The starting design is a nanobody that lies across a short helix of its target, a glyoxalase from a Candidatus Rokubacteria bacterium. Nothing here rests on measurement: the structures and the effects on binding are all predicted.

Target sequence: MASTSPFHLAFTVRDIGETRAFFGGLLGCAEGFVSDTRVDFDFFGNHLVAHVRRDTAPVAGNIQTDEQRIPLPHFGVILDLAAWETLAERLRGQGTKFLLEPRVRGKGAHEQAVMFLTDPSGNTFEFKGLKDPTPAQLLARR

Starting nanobody: EVQLVESGGGVVQPGGSLRLSCVASRIIVSLVIMAWYRQTPGNQRDWLATIFNNGNIVYADSVKGRFTVSRDNAKNTVYLQMNSLRPEDTALYYCRDFGGDYWGQGTLVTVSS

Co-folded model of the target and the binder:
């Protein structure tokens, strides 16, 4: 199987425990290394590392989308549509508070699903769903 | 707008127990993820526990084994049962819609000998 190079993100959070509840408990991410000040996650095949900084605050930047202003930077993954739908249904059933509620937009080959969450520390995460999320399809979009 | 009201705080001796309540309005506790926090003067709020809709509960290491979260959906209430209390548990206790910006008013717990 040809491997992809996993994305690596290090970011700040205000508390390790609530971060584990969000990424591990809510999102279902497997954990790696865990300490009082750090936790590693398998984030849909990518490596996320949360580091504690007690003064963590949301970033000030944003971008206007068709629906609302979304913080910048934000991070996320692109899933095939079936996996995205399964995740969205589970998150709705768990009482998740979305920054942008799960929705589908576009038509035909340009159809995409989207939802945004905010972690407890103010970091914003996007989950995008596409029917066949290959690199070529990603680069061919509008 | 969401309203969360904590109660059940008070003065208790070390080794004692208290049960805190968080009564919600304009939000249904069984449809959202709820969490408990505490705060001492001059410090940030510390996370204590989160209860998910499926009933799964995660605890901070500092309270695991001593504190228990439960939920009564008919009363739209989340509870924090605190046992084996220590002076360092003295704090203002809050409940929260996890991931949201809503905080309750807090209820004071004082553990003193």
């Amino acid at each position: 199987m040809a491997s992809t190079s996993p994305f690596h993100l290090a970011f700040t959070v205000r508390d390790i425990g609530e971060t584990r509840a969000f990424f591990g408990g809510l999102l279902g991410c497997a954990e790696g290394f865990v300490s009082d000040t750090r936790v590693d996650f398998d984030f849909f095949g990518n490596h996320l590392v949360a580091h504690v900084r007690r003064d963590t605050a949301p970033v000030a930047g944003n971008i206007q989308t068709d629906e609302q202003r979304i913080p910048l930077p934000h991070f996320g993954v692109i899933l095939d549509l079936a996996a995205w739908e399964t995740l969205a249904e589970r998150l709705r059933g768990q009482g998740t508070k979305f920054l942008l509620e799960p929705r589908v937009r576009g038509k035909g080959a340009h159809e995409q699903a989207v939802m945004f969450l905010t972690d407890p520390s103010g970091n914003t995460f996007e989950f995008k769903g596409l029917k066949d999320p290959t690199p070529a399809q990603l680069l061919a979009r509008r | 707008e969401v309203q969360l009201v904590e109660s059940g705080g008070g003065v208790v001796q070390p080794g004692g127990s208290l049960r805190l309540s968080c009564v919600a309005s304009r939000i249904i506790v069984s449809l959202v993820i709820m969490a408990w926090y505490r705060q001492t003067p001059g410090n940030q709020r510390d996370w204590l526990a989160t209860i998910f809709n499926n009933g799964n509960i995660v605890y901070a290491d500092s309270v695991k084994g001593r504190f228990t979260v439960s939920r009564d959906n008919a009363k739209n209430t989340v509870y924090l049962q605190m046992n084996s209390l220590r002076p360092e548990d003295t704090a203002l206790y809050y409940c929260r819609d996890f991931g949201g910006d809503y905080w309750g008013q807090g209820t004071l717990v004082t553990v003193s000998s």

Numbering runs sequentially along each chain, with no antibody scheme. Along the target helix, the nanobody's framework W47 covers G17 and E18, Y37 hydrogen-bonds to E18, and F98 of CDR3 nestles among E18, A21, F22 and nearby P120. From CDR2, V58 meets the target's A21 and F52 meets G25 and L26, while the binder's I33 and N53 reach a neighboring stretch around G95. At the margins, the binder's Q44 hydrogen-bonds to the backbone of target R54, and its R96 sits near the like charge of target R14.

Each design mutates the parent sequence, the best one so far, and is compared with it.

## Histidine at 31

What does L31->H do in CDR1? Predicted binding is essentially unchanged. Leucine only grazes the target's G95, and so does histidine, so a more polar side chain probably has little to gain or lose here. The parent sequence keeps L31.

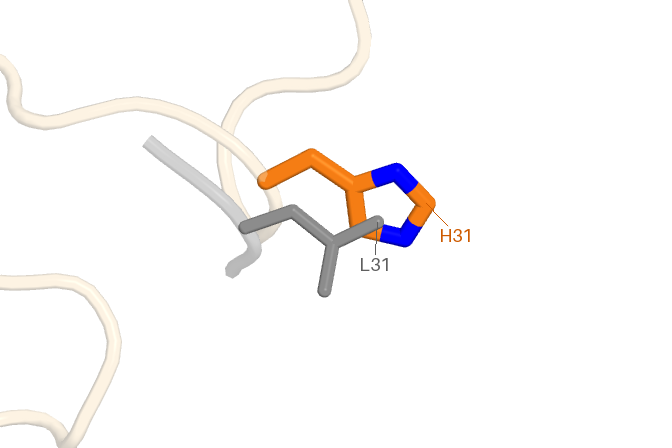
L31->H, with no target residue near enough to draw; close-ups show the old side chain in gray, the new in orange and target residues in blue. Dashes in these pictures mark polar contacts in a single prediction; some don't hold up in repeat predictions, and the text doesn't count them.

## Tyrosine at 98

How much does one hydroxyl matter, as in F98->Y? The result is a large predicted loss. Phenylalanine fits among the target's E18, A21, F22 and P120, but the tyrosine design cannot be placed reliably. This mostly nonpolar hollow may offer neither room nor a partner for a hydroxyl. F98 stays.

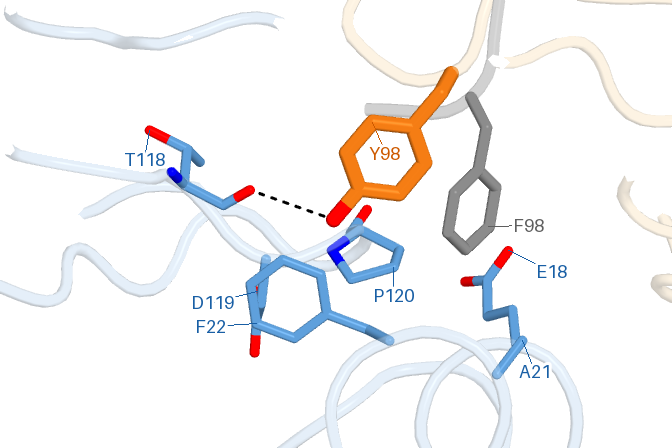
F98->Y beside target E18, A21, F22 and P120.

## Valine at 31

Would a smaller, branched side chain, L31->V, make a difference? No real change is predicted. Valine brushes the target's G95 just as leucine does. Together with the histidine result, this suggests that position 31 contributes little, and the mutation is dropped.

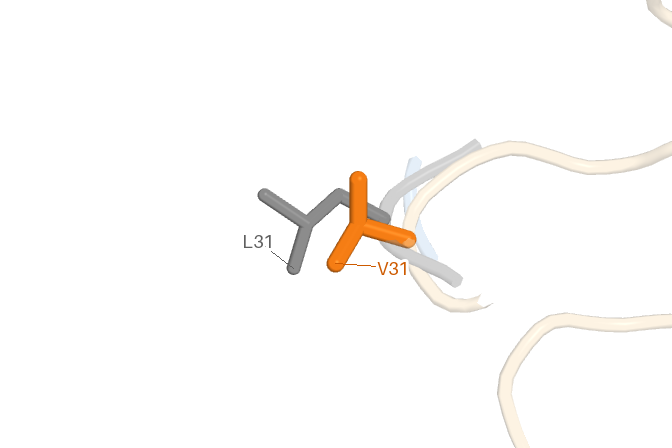
L31->V, with no target residue close enough to appear.

## Asparagine at 32, tyrosine at 53

What happens with V32->N + N53->Y? The design is predicted to bind far more weakly. In the parent sequence, V32 skims the target's Q94 and G95, while N53 rests against both and hydrogen-bonds to the backbone of G93. The variant has no dependable binding position. Tyrosine might crowd that backbone, or asparagine might unsettle CDR1; we cannot separate the two, and neither is kept.

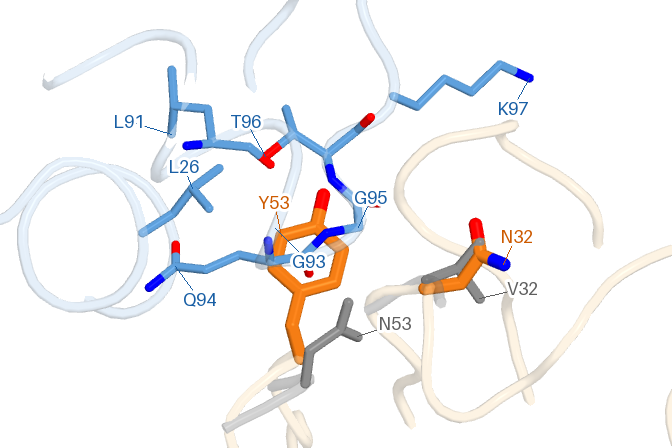
V32->N + N53->Y laid onto the earlier design's pose, near target G93, Q94 and G95.

## Arginine at 100

How does G100->R fare in CDR3? It is expected to hurt. Glycine makes only glancing contact with the target's K97, and with arginine the binding arrangement becomes uncertain. Bringing a positive charge toward a lysine is a plausible cause. G100 remains.

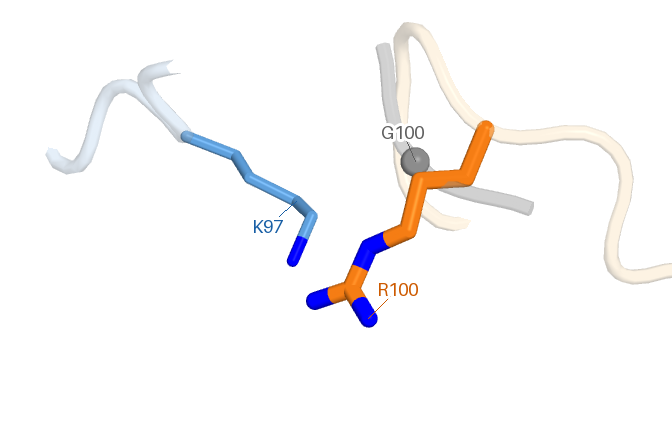
G100->R next to target K97.

## Leucine at 98

Can another hydrophobic residue do phenylalanine's job, as in F98->L? The predicted effect is strongly negative. No trustworthy model of the complex emerges to show what becomes of the contacts with target E18, A21, F22 and P120. Since tyrosine also fares badly, the site seems to need both a flat ring and a nonpolar tip. The parent sequence retains F98.

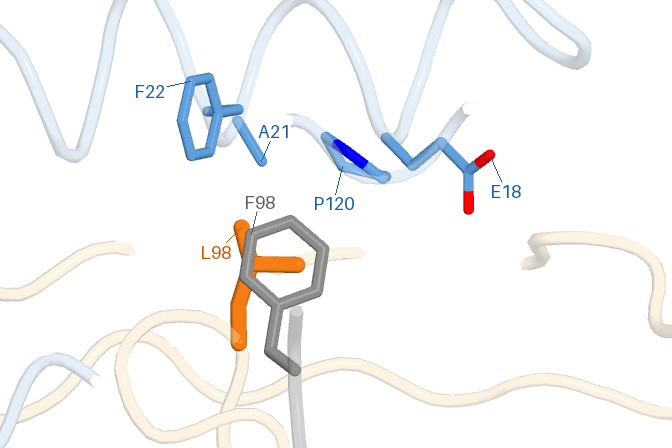
F98->L among target E18, A21, F22 and P120.

## Glycine at 53, phenylalanine at 58

What comes of the CDR2 pair N53->G + V58->F? Together they give a predicted gain. Asparagine's hydrogen bond to the target's G93 gives way to a backbone-to-backbone bond between glycine and Q94, perhaps because the loop can approach more closely without a side chain. Phenylalanine keeps valine's contact with target A21 and extends to G25. This design alone cannot apportion the credit, and both mutations enter the parent sequence.

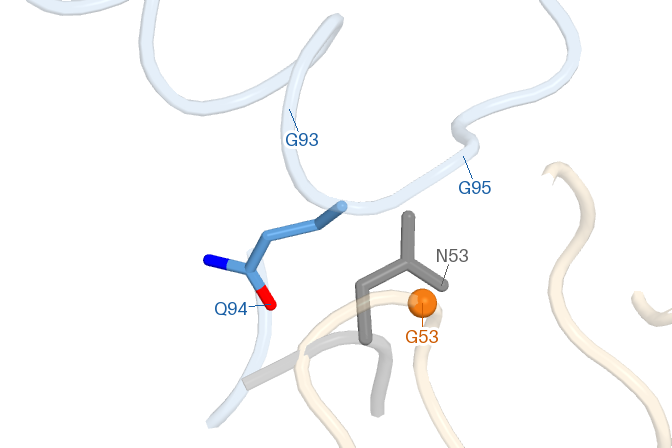
N53->G, one mutation of the pair, beside target G93, Q94 and G95.

## Leucine at 99

What if CDR3 acquires a side chain through G99->L? This design is predicted to bind more tightly. Glycine hardly reaches the target's K97, whereas leucine settles against F22 and P120. It probably helps by burying more of the nonpolar patch next to the binder's F98. L99 is carried forward.

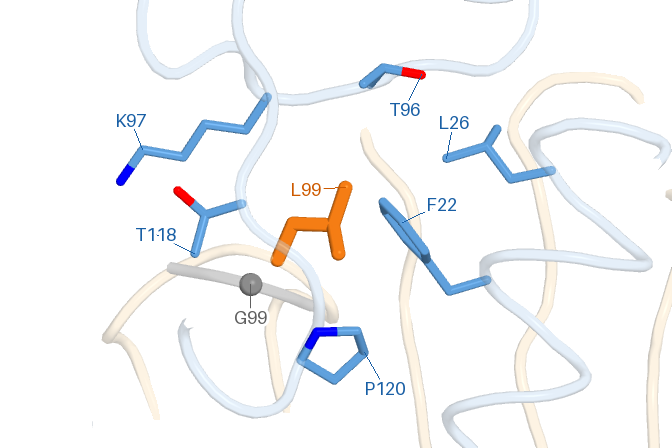
G99->L with target F22, K97 and P120.

## Valine at 58

What does the reversion F58->V tell us? The predicted effect is negligible. Valine still touches the target's A21, and the contact with G25 disappears at no evident cost. That points to N53->G as the likelier source of the earlier gain, although L99 has been added since. The parent sequence keeps F58.

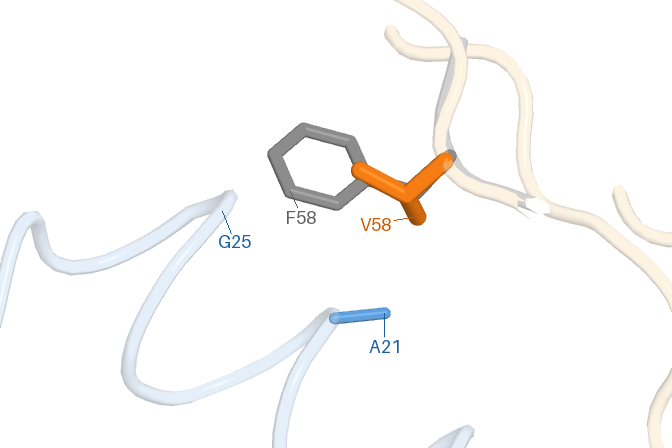
F58->V facing target A21 and G25.

## Aspartate at 99

With the target's K97 nearby, how does L99->D do? It is predicted to impair binding severely. Aspartate lies against K97 and hydrogen-bonds to its backbone, but gives up leucine's contacts with F22 and P120. Elsewhere, the binder's W47 picks up target A21, F52 picks up Q94, and D61 forms a salt bridge with R20. More contacts need not mean a better design: these apparently cannot repay the loss of nonpolar burial. L99 stays.

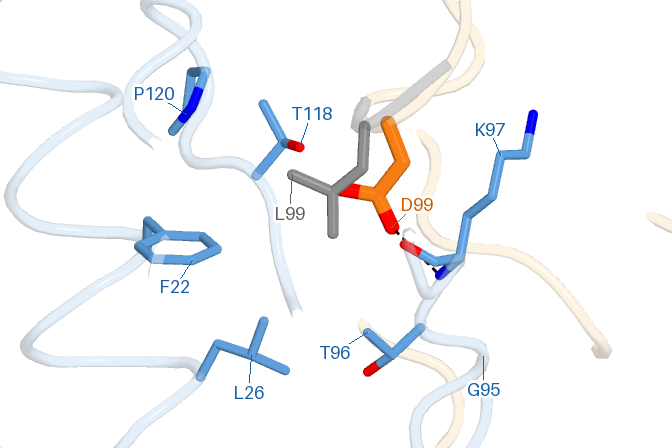
L99->D near target F22, K97 and P120.

## Alanine at 33, aspartate at 100

Where does I33->A + G100->D take us? The outcome is a predicted loss. Isoleucine's side chain rests on the target's L26 and G95; alanine instead makes a backbone hydrogen bond with G95. Aspartate turns a faint contact with target K97 into a salt bridge. An exposed charge pair may be worth less than the lost packing, but either mutation could be responsible. Both are discarded.

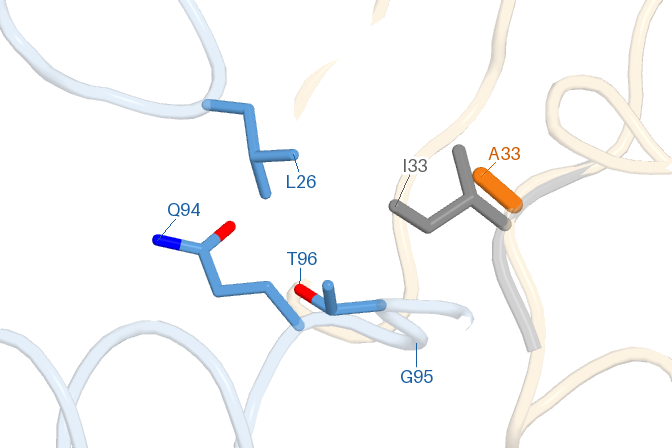
I33->A, one mutation of the pair, by target L26 and G95.

## Leucine at 32, valine at 33

What about shifting bulk within CDR1, with V32->L + I33->V? The pair is expected to hurt. Leucine remains peripheral, just brushing the target's Q94 and G95. Valine, like alanine, gains the backbone bond to G95 and loses the contact with L26. That shared pattern hints that isoleucine's reach matters, though it is never shortened on its own. V32 and I33 remain.

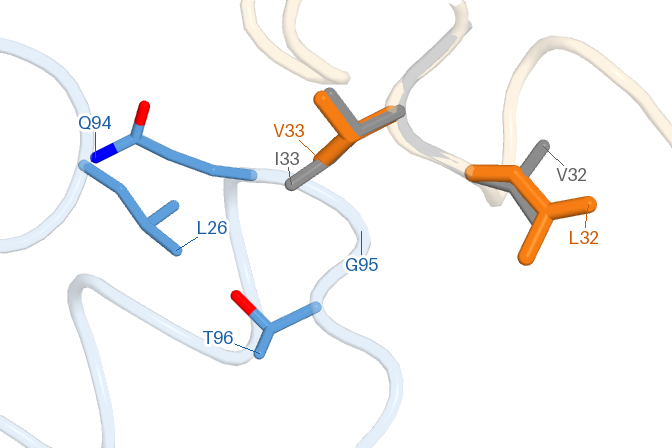
V32->L + I33->V near target L26, Q94 and G95.

## Tyrosine at 100

How is an aromatic ring received, in G100->Y? The design is predicted to bind much more weakly. Glycine sits lightly beside the target's K97, while the tyrosine variant finds no convincing placement. The ring may be too bulky for this spot, but there are no reliable contacts to confirm it. The mutation is set aside.

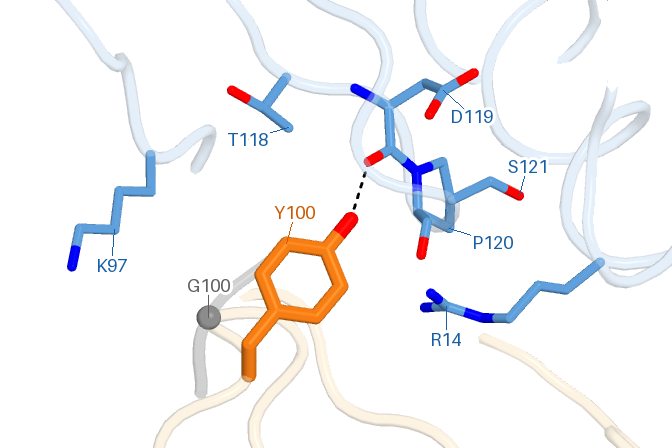
G100->Y with target R14, K97, T118 and P120.

## Leucine at 100

And what of G100->L at the same position? Predicted binding stays about level. Leucine makes fuller contact with the target's K97 than glycine does, without benefit. So the position can hold a side chain, and the trouble with arginine and tyrosine more likely reflects their charge or greater size. The parent sequence keeps G100.

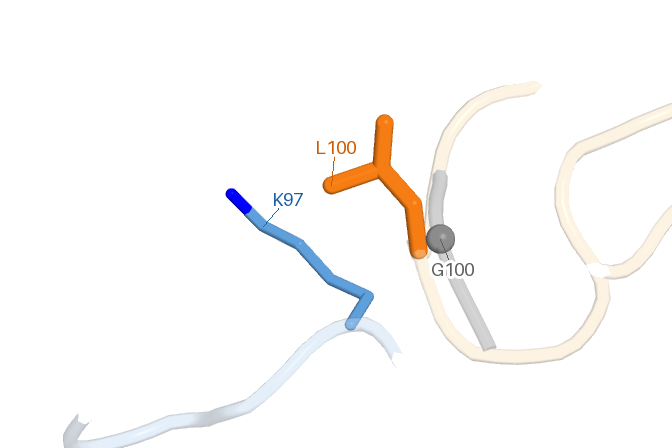
G100->L alongside target K97.

## Lysine at 98

Could a positive charge pair with the target's E18, through F98->K? A large loss is predicted. In the current parent sequence, phenylalanine presses against target E18 and P120; with lysine, the complex cannot be modelled with confidence. A flexible, charged chain is presumably a poor substitute for a nonpolar ring, even beside an acid. F98 is retained.

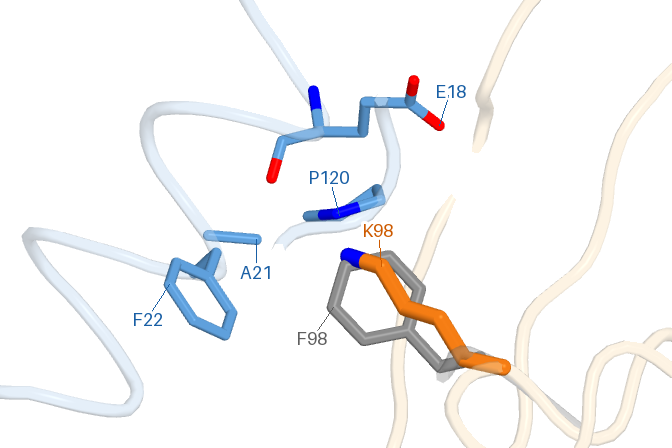
F98->K laid onto the earlier design's pose, with target E18, A21, F22 and P120.

## Tyrosine at 52

What does a hydroxyl do in CDR2, with F52->Y? It is predicted to improve binding. Phenylalanine touches the target's A21, G25 and L26. Tyrosine holds on to G25 and L26, adds Q94, and hydrogen-bonds to the backbone of A21. Having that partner probably explains why a hydroxyl suits this position, unlike position 98.

The neighbors adjust too: the binder's W47 and F98 gain contact with target A21, F58 trades G25 for R20, and D46 loses a salt bridge with R54. Y52 joins the parent sequence.

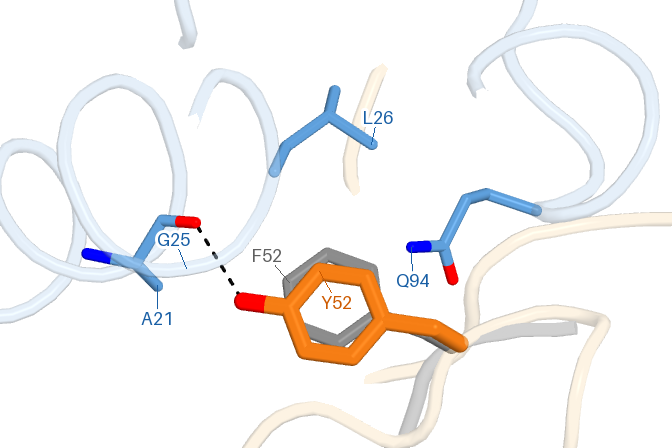
F52->Y against target A21, G25, L26 and Q94.

## Tyrosine at 100, alongside Y52

Does G100->Y behave differently with Y52 in place? The predicted effect is again strongly negative. Glycine's slight contact with the target's K97 gives way to a complex with no well-defined arrangement. The repeat suggests that the difficulty lies with tyrosine at this position, whichever ring occupies position 52. G100 stays.

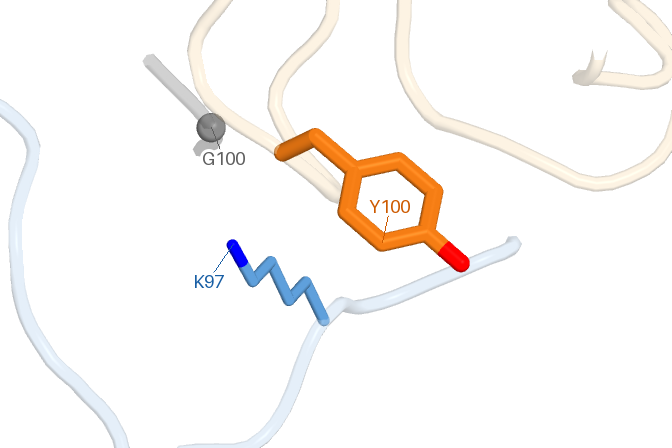
G100->Y laid onto the earlier design's pose, beside target K97.

## The resulting design

The best design carries F52->Y + N53->G + V58->F + G99->L. It is predicted to bind far more tightly than the starting nanobody, and its interface is modelled with confidence.

Final nanobody: EVQLVESGGGVVQPGGSLRLSCVASRIIVSLVIMAWYRQTPGNQRDWLATIYGNGNIFYADSVKGRFTVSRDNAKNTVYLQMNSLRPEDTALYYCRDFLGDYWGQGTLVTVSS

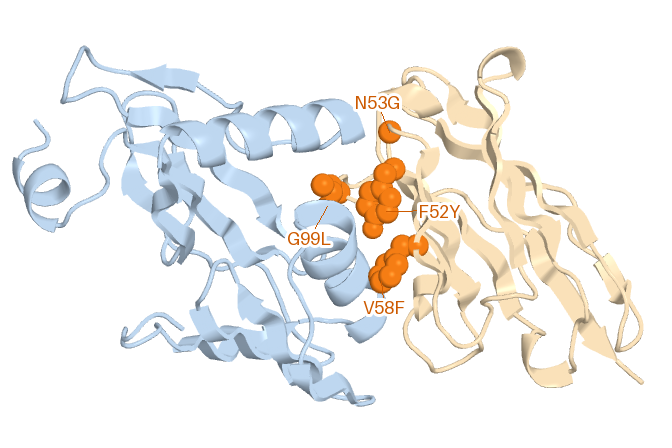
The whole final complex, with the target in pale blue, the binder in pale orange and the side chains that differ from the start as orange spheres.

So what does this target want from a binder? The predictions favor nonpolar cover over its F22 and P120, supplied by phenylalanine at binder position 98 and leucine at 99. In CDR2 they favor tyrosine at 52, whose hydroxyl finds the backbone of target A21, and probably glycine at 53, which bonds backbone to backbone with Q94. Isoleucine at 33 seems worth keeping for its reach to target L26. The framework's Y37 and W47, never varied here, hold the helix around E18, which also forms a salt bridge with the binder's R96 in the final model.

There is more freedom at binder position 31, which accepts histidine or valine, at 58, where valine and phenylalanine do about equally well, and at 100, which takes glycine or leucine. The predictions argue against tyrosine, leucine or lysine at 98, aspartate at 99, and arginine or tyrosine at 100. Above all, they favor keeping the nonpolar core intact and adding polar groups only where a partner is available and no packing is sacrificed.